The target was a Complex 1 LYR domain-containing protein from the Brassicaceae, or possibly one domain of it. Its site was a largely helical surface where arginines and lysines surrounded a hydrophobic patch.

Target sequence: MVSKSQVLSLCRSLLRTGRQYNDYNIRSYVKRRTLDGFRMNKSLTDPSKVNEAYAEGKAQLEVAERVLKVYLAYPPKTKNIMELKLQ

Starting antibody Fv: VH: EVKLVESGGGLVKLGGSLKLSCAASGFTFSKYAMSWVRQTPEKRLELVAAIFVFLNYLYYPDTVKGLFTISRDNAKNTLYLQMSRLKSEDTALYYCTRGEGEGSVEYIFGYWGQGTSVTVSS VL: DIVLTQSTSSLSASLGDRVTITCRASQDIGGDLSWYQQRPDGTVKLLIYYADELQSGVPSRFSGSGSGTDYSLTITNLEQEDIATYFCQQSDPDNPPTFGGGTKLEIK

A model of the two together, with the target as the first chain:
Amino acid sequence: MVSKSQVLSLCRSLLRTGRQYNDYNIRSYVKRRTLDGFRMNKSLTDPSKVNEAYAEGKAQLEVAERVLKVYLAYPPKTKNIMELKLQ
Amino acid sequence: EVKLVESGGGLVKLGGSLKLSCAASGFTFSKYAMSWVRQTPEKRLELVAAIFVFLNYLYYPDTVKGLFTISRDNAKNTLYLQMSRLKSEDTALYYCTRGEGEGSVEYIFGYWGQGTSVTVSS
Amino acid sequence: DIVLTQSTSSLSASLGDRVTITCRASQDIGGDLSWYQQRPDGTVKLLIYYADELQSGVPSRFSGSGSGTDYSLTITNLEQEDIATYFCQQSDPDNPPTFGGGTKLEIK
């Protein structure tokens, strides 16, 4: 079973990853997307749906960490970073 | 101006109970995470309870879990700490704290009260 | 639990000096480190969060830096009001929060 503590830890991890971008607009966008995603899922009450959403969030964290690593190694010069969405 | 005023501290016997209060003003109380942080006589700081708006999540360290209860009354802009079966190691200065920003989910203690002193004696 | 070590428990400096206070974590905390000032009268203020973000209302002579396990707080142009004890605190997503032991700053 996924606990509130696990959901909070995941939320905090996504927020930490998003804070590492050099561009204020990207940091603000990632922060907003993260908080909105957790607000949209907070009404889920079915344990299997909650487990699925949590598993998807964990997968999103792993992808976000990889995208950040590429960004830091090969930073784009301009606004194109908003199009480097996770697949 | 954010203002936090703790009260309810005092001298209490081993095994006794005490309820601390924190009156808050200068912000929309219901939208902020709140915490109790204590400073021991050795000057060590420890988080002893937190209440988050996010998920209505309550946190306690193992040292006080089952003994302390954090609660809030949003209508009165007041945070509480109910302490039970008090031990000598619970002797400390107890601070009320507010999260850094509205809806914060992280342990960042943005504003602090002056503290209320609790002394546990035999 | 993550242990934070402030290796200097007491520090003396002169007005106008630059001082640096260090905090070492027992594991990588990803920049999730805050600094607090406790004045002699017991009042506590947040100075820095996320290792280097200055809290609103804190003078710019305070700054933070560091990453991984090693962090520091720098105070430039030291003033009389900076007499205080300084604590670091970590908020790693996967661990309960903990505080360092504090560094007491005195002005001679």

Residues are numbered sequentially along each chain, and those labelled heavy or light belong to the antibody. All structures and outcomes were computed, not measured. Each design was made from the best so far, the parent, and compared with it.

## Design 1: heavy 107

The binder was altered by heavy p.Tyr107Ile, and its predicted grip stayed about the same. Isoleucine lay against target Arg12 as tyrosine had, suggesting that this contact did not require a ring. The parent was kept.

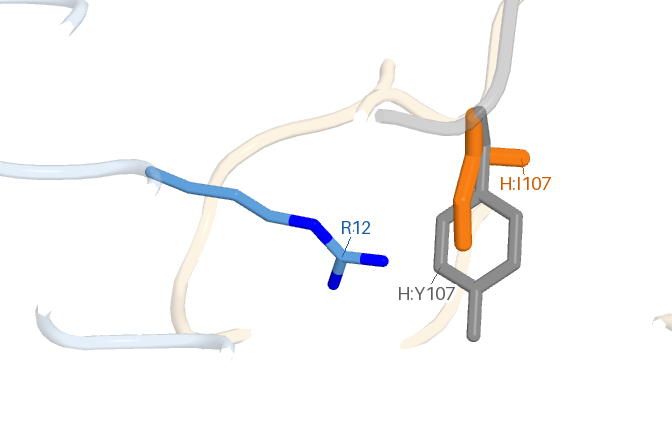
Heavy p.Tyr107Ile beside target Arg12, with the old side chain gray, the new one orange and the target's residues blue. In every panel, a dashed line is a polar contact in that particular model; only those that persist from model to model count as bonds in the text.

## Design 2: heavy 55 and 103

With heavy p.Leu55Tyr and p.Gly103Glu, predicted affinity increased. Tyrosine kept leucine's contacts with target Lys4 and Val7, reached Lys42 and hydrogen-bonded to the Phe38 backbone. Glutamate formed a salt bridge with target Arg39, where glycine had made no steady contact. Either could have helped, and both entered the parent.

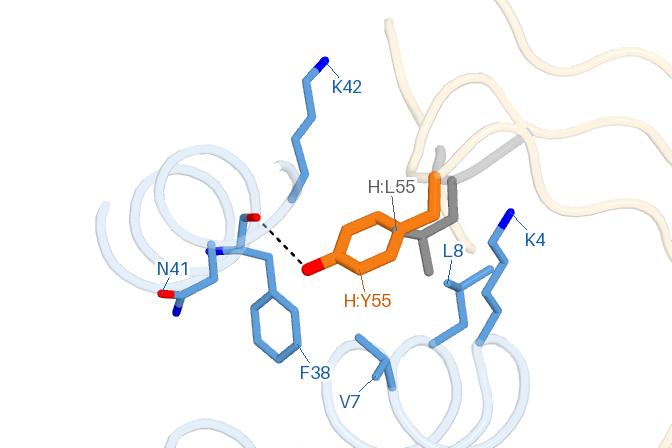
Heavy p.Leu55Tyr among target Lys4, Val7, Phe38 and Lys42.

## Design 3: light 94

When light p.Asp94Arg was made, modelled binding stayed put. Aspartate had only grazed target Ser9 and Ser13; arginine brought a like charge near target Arg16, apparently tolerable at this peripheral position. The mutation was dropped.

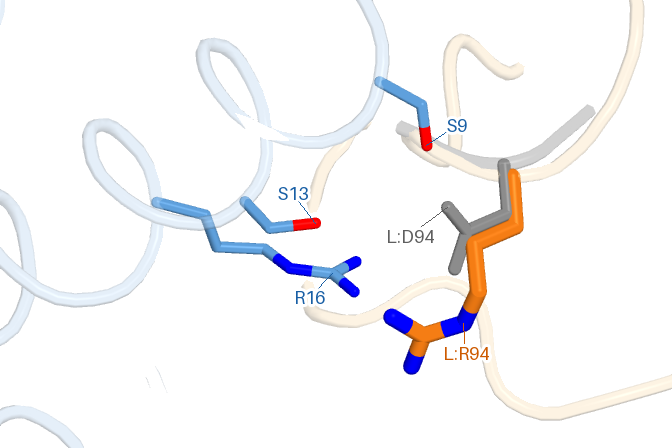
Light p.Asp94Arg near target Ser9, Ser13 and Arg16.

## Design 4: heavy 55, light 91 and 94

Heavy p.Tyr55Leu with light p.Ser91Asp and p.Asp94Asn was roughly neutral for predicted binding. Leucine gave up target Phe38 and Lys42, while light Asp91 gained a salt bridge and backbone hydrogen bond to target Arg12. Light 94 remained marginal. Gains and losses may have cancelled, and the parent stood.

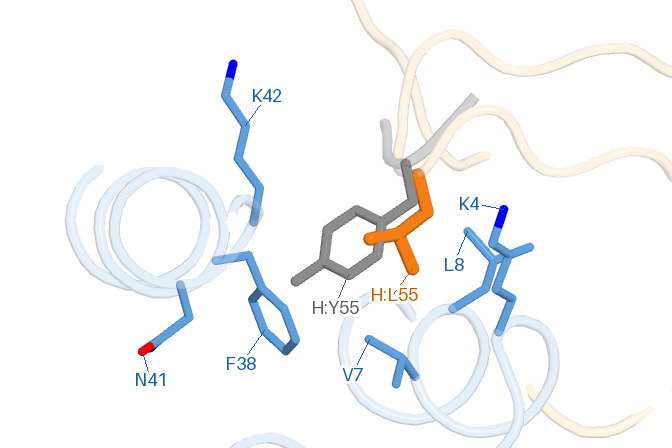
Heavy p.Tyr55Leu among target Lys4, Val7, Phe38 and Lys42.

## Design 5: light 93

The binder was altered by light p.Pro93His, which loosened its predicted grip. Histidine added a hydrogen bond to target Arg16 but lost proline's packing against Ser13. Proline's compact ring probably fitted the helix better and steadied the loop, so it stayed.

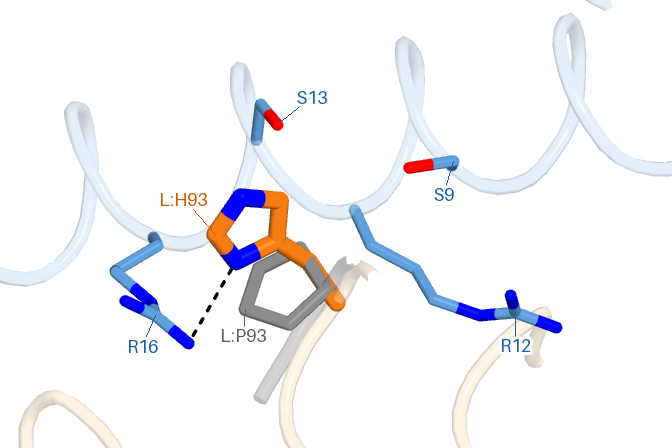
Light p.Pro93His against target Ser9, Arg12, Ser13 and Arg16.

## Design 6: heavy 55

With heavy p.Tyr55Val, expected affinity hardly moved. Valine exchanged tyrosine's broad contacts for packing on target Leu8. Neighboring heavy Phe54 and Asn56 gained backbone hydrogen bonds to target Lys42 and Lys4, respectively, perhaps compensating. Tyrosine thus seemed replaceable, though the parent retained it.

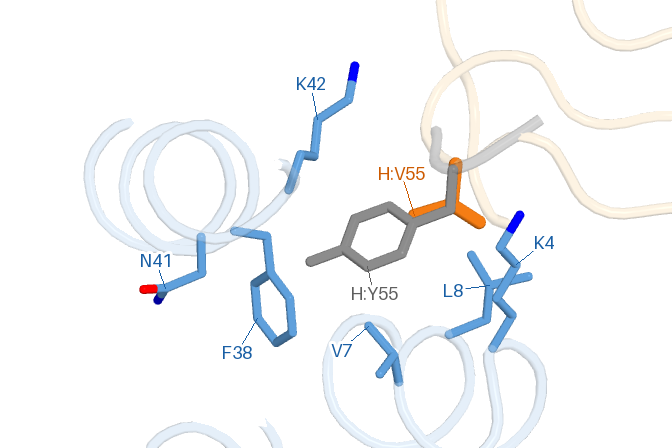
Heavy p.Tyr55Val near target Lys4, Leu8, Phe38 and Lys42.

## Design 7: light 29, 30 and 94

When light p.Ile29Leu, p.Gly30Met and p.Asp94Asn were made together, modelled binding went up. Glycine had scarcely reached target Arg16, whereas methionine packed against Arg16 and Gln20, with a backbone hydrogen bond to the latter. Light 29 lost its backbone hydrogen bond to target Arg16, and light 94 stayed marginal. Methionine's added surface was a plausible cause, though never isolated. All three were carried forward.

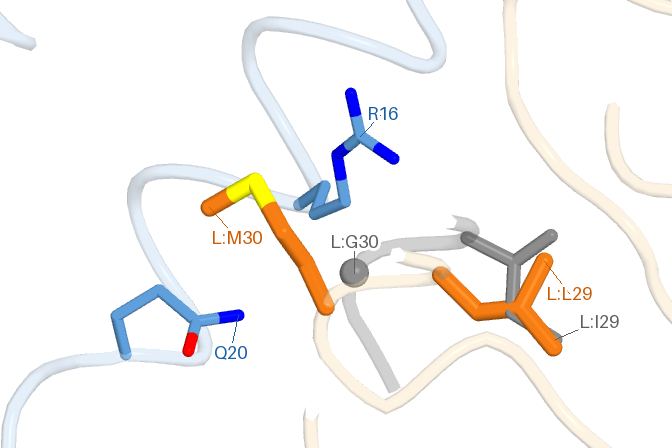
Light p.Gly30Met and p.Ile29Leu beside target Arg16 and Gln20.

## Design 8: heavy 54, 101 and 107

Heavy p.Phe54Met, p.Gly101Ser and p.Tyr107Phe were together about neutral for predicted binding. Flexible methionine settled onto target Leu8 and Phe38, which the old ring had only brushed. Heavy 101 made no steady contact, and heavy 107 still rested on target Arg12. The parent was unchanged.

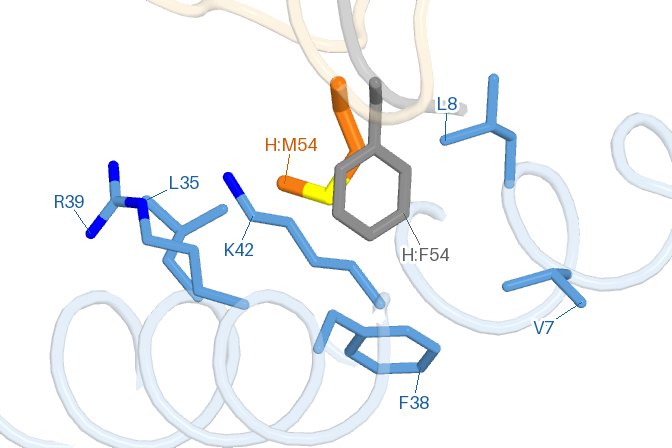
Heavy p.Phe54Met near target Leu8, Phe38 and Arg39.

## Design 9: heavy 54 and 100

The binder was altered by heavy p.Phe54Met and p.Glu100Asp, leaving its predicted grip much as it was. Methionine again replaced glancing contacts with packing, here on target Leu8 alone. Neither acid at heavy 100 engaged the target steadily. Neither mutation was adopted.

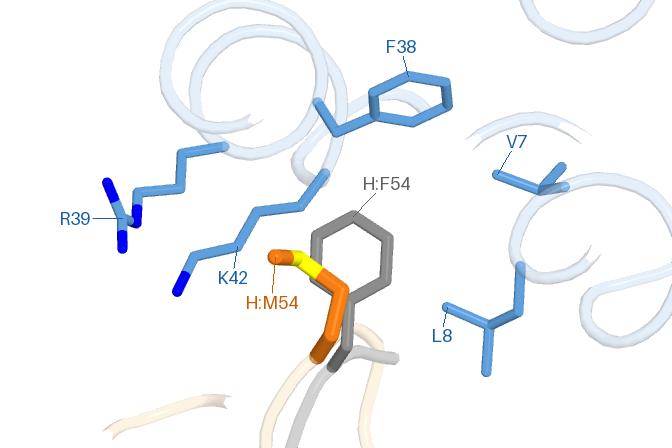
Heavy p.Phe54Met near target Leu8, Phe38 and Arg39.

## Design 10: heavy 106 and light 32

With heavy p.Glu106Gln and light p.Asp32Tyr, predicted affinity fell sharply. Both acids had formed salt bridges with target Arg19, and the aspartate with Arg16 too. The antibody now adopted a different pose, with both new residues against target Val70 and Tyr74. The two charges had probably anchored it, although their separate shares were unknown. The parent was kept.

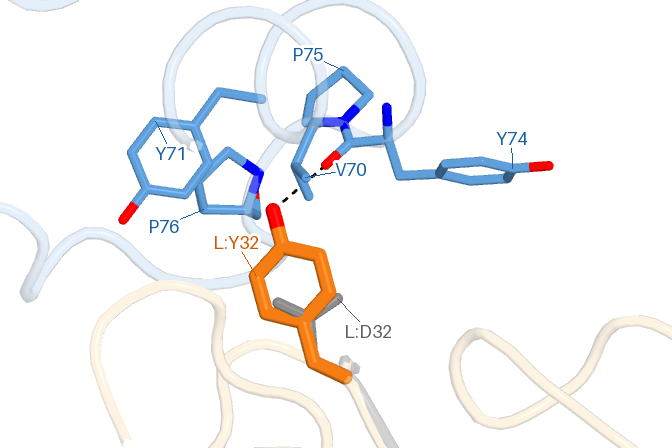
Light p.Asp32Tyr near target Val70, Tyr71, Tyr74 and Pro76, with the old binder laid onto the new pose.

## Design 11: heavy 54 and 57

When heavy p.Phe54Met and p.Tyr57Asp were made, modelled binding rose. Methionine packed on target Leu8, Phe38 and Arg39. Aspartate lost tyrosine's contact with target Lys4 but kept Ser5 and Leu8, adding a hydrogen bond to Ser5. Since methionine had twice appeared in neutral designs, the aspartate or the pairing probably mattered. Both joined the parent.

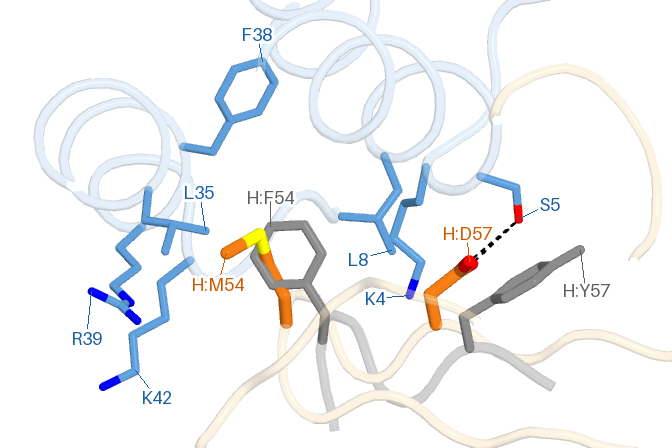
Heavy p.Tyr57Asp and p.Phe54Met among target Lys4, Ser5, Leu8, Phe38 and Arg39.

## Design 12: heavy 107

Heavy p.Tyr107Phe was favorable for predicted binding. Both rings lay against target Arg12, so the contacts did not explain why removing the hydroxyl helped. The mutation had been part of a neutral combination in design 8, so its benefit may have depended on context. It was carried forward.

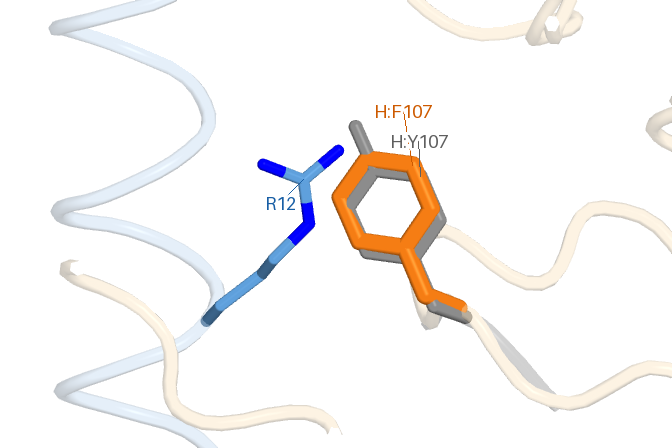
Heavy p.Tyr107Phe against target Arg12.

## Design 13: heavy 52 and light 50

The binder was altered by heavy p.Phe52Asp and light p.Tyr50Arg, and its predicted grip loosened greatly. Aspartate put a charge against hydrophobic target Leu8, where phenylalanine had packed. Arginine replaced tyrosine's hydrogen bond to target Arg19 with a like charge. Either mismatch could have been costly, and both were discarded.

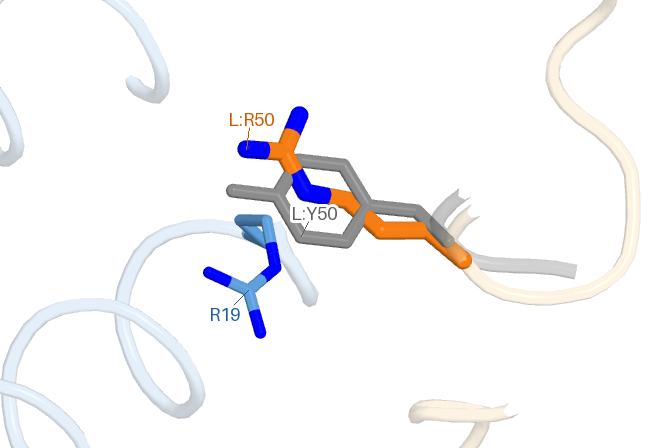
Light p.Tyr50Arg beside target Arg19.

## Design 14: heavy 52

With heavy p.Phe52Ile, expected affinity decreased. Isoleucine still touched target Leu8, but heavy Asp57 lost target Ser5 and heavy Tyr55 lost target Leu44. The ring perhaps supported its loop in a way that a smaller hydrophobic group could not. Phenylalanine was retained.

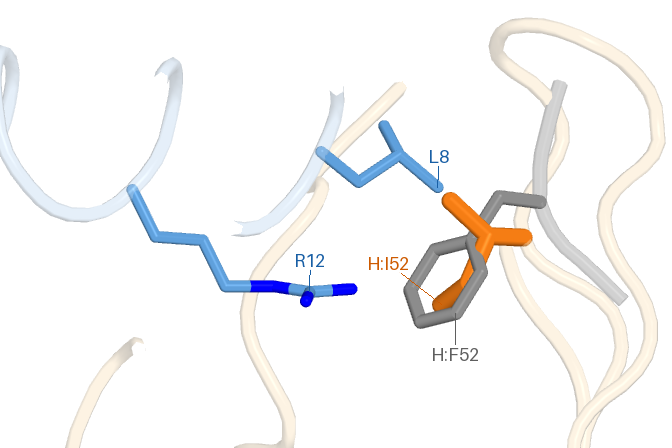
Heavy p.Phe52Ile near target Leu8 and Arg12.

## Design 15: light 29, 50 and 93

When light p.Leu29Asn, p.Tyr50Arg and p.Pro93Ser were made together, modelled binding dropped steeply. No reliable pose emerged, so new contacts could not be assigned. Leucine had been marginal, but tyrosine had held target Arg19 and proline had lain across Arg12, Ser13 and Arg16. Losing those two may have been decisive. The parent stood.

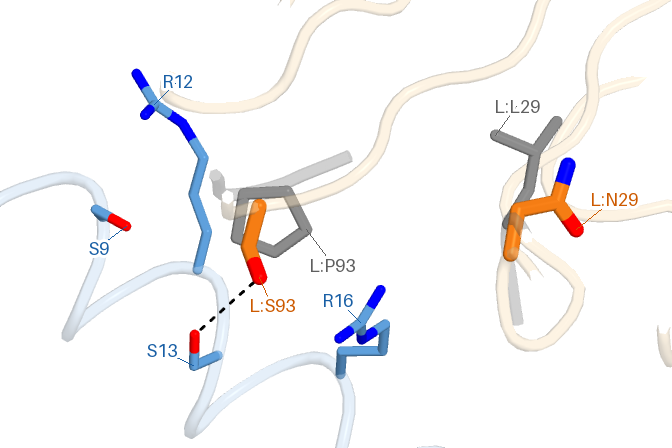
Light p.Pro93Ser and p.Leu29Asn near target Ser9, Arg12, Ser13 and Arg16.

## The resulting antibody

Design 12 was the best overall, with a confidently modelled interface and far better predicted binding than the start. It carried heavy p.Phe54Met, p.Leu55Tyr, p.Tyr57Asp, p.Gly103Glu and p.Tyr107Phe, with light p.Ile29Leu, p.Gly30Met and p.Asp94Asn.

Final sequence: VH: EVKLVESGGGLVKLGGSLKLSCAASGFTFSKYAMSWVRQTPEKRLELVAAIFVMYNDLYYPDTVKGLFTISRDNAKNTLYLQMSRLKSEDTALYYCTRGEGEESVEFIFGYWGQGTSVTVSS VL: DIVLTQSTSSLSASLGDRVTITCRASQDLMGDLSWYQQRPDGTVKLLIYYADELQSGVPSRFSGSGSGTDYSLTITNLEQEDIATYFCQQSDPNNPPTFGGGTKLEIK

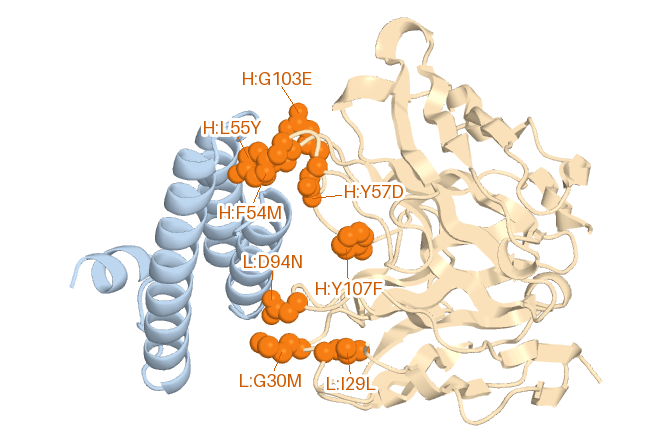
The final complex, with the target pale blue, the binder pale orange and side chains differing from the start as orange spheres.

The predictions favored acids facing the target's arginines: light Asp32 and Asp92 at Arg16, light Asp32 and heavy Glu106 at Arg19, and heavy Glu103 at Arg39. They also favored packing along that helix, with heavy Phe107 on target Arg12, light Pro93 across target Arg12 to Arg16, light Met30 on target Arg16 and Gln20, and light Tyr50 on target Arg19.

The patch around target Leu8 and Phe38 suited hydrophobic side chains, with an aromatic ring at heavy 52 and more latitude at heavy 54 and 55. At its edge, a small hydrogen-bond acceptor at heavy 57 suited target Ser5.

The models argued against removing both acids at target Arg19, or replacing light Pro93 or heavy Phe52. Arginine at light 50 was also best avoided, though it appeared only alongside other mutations.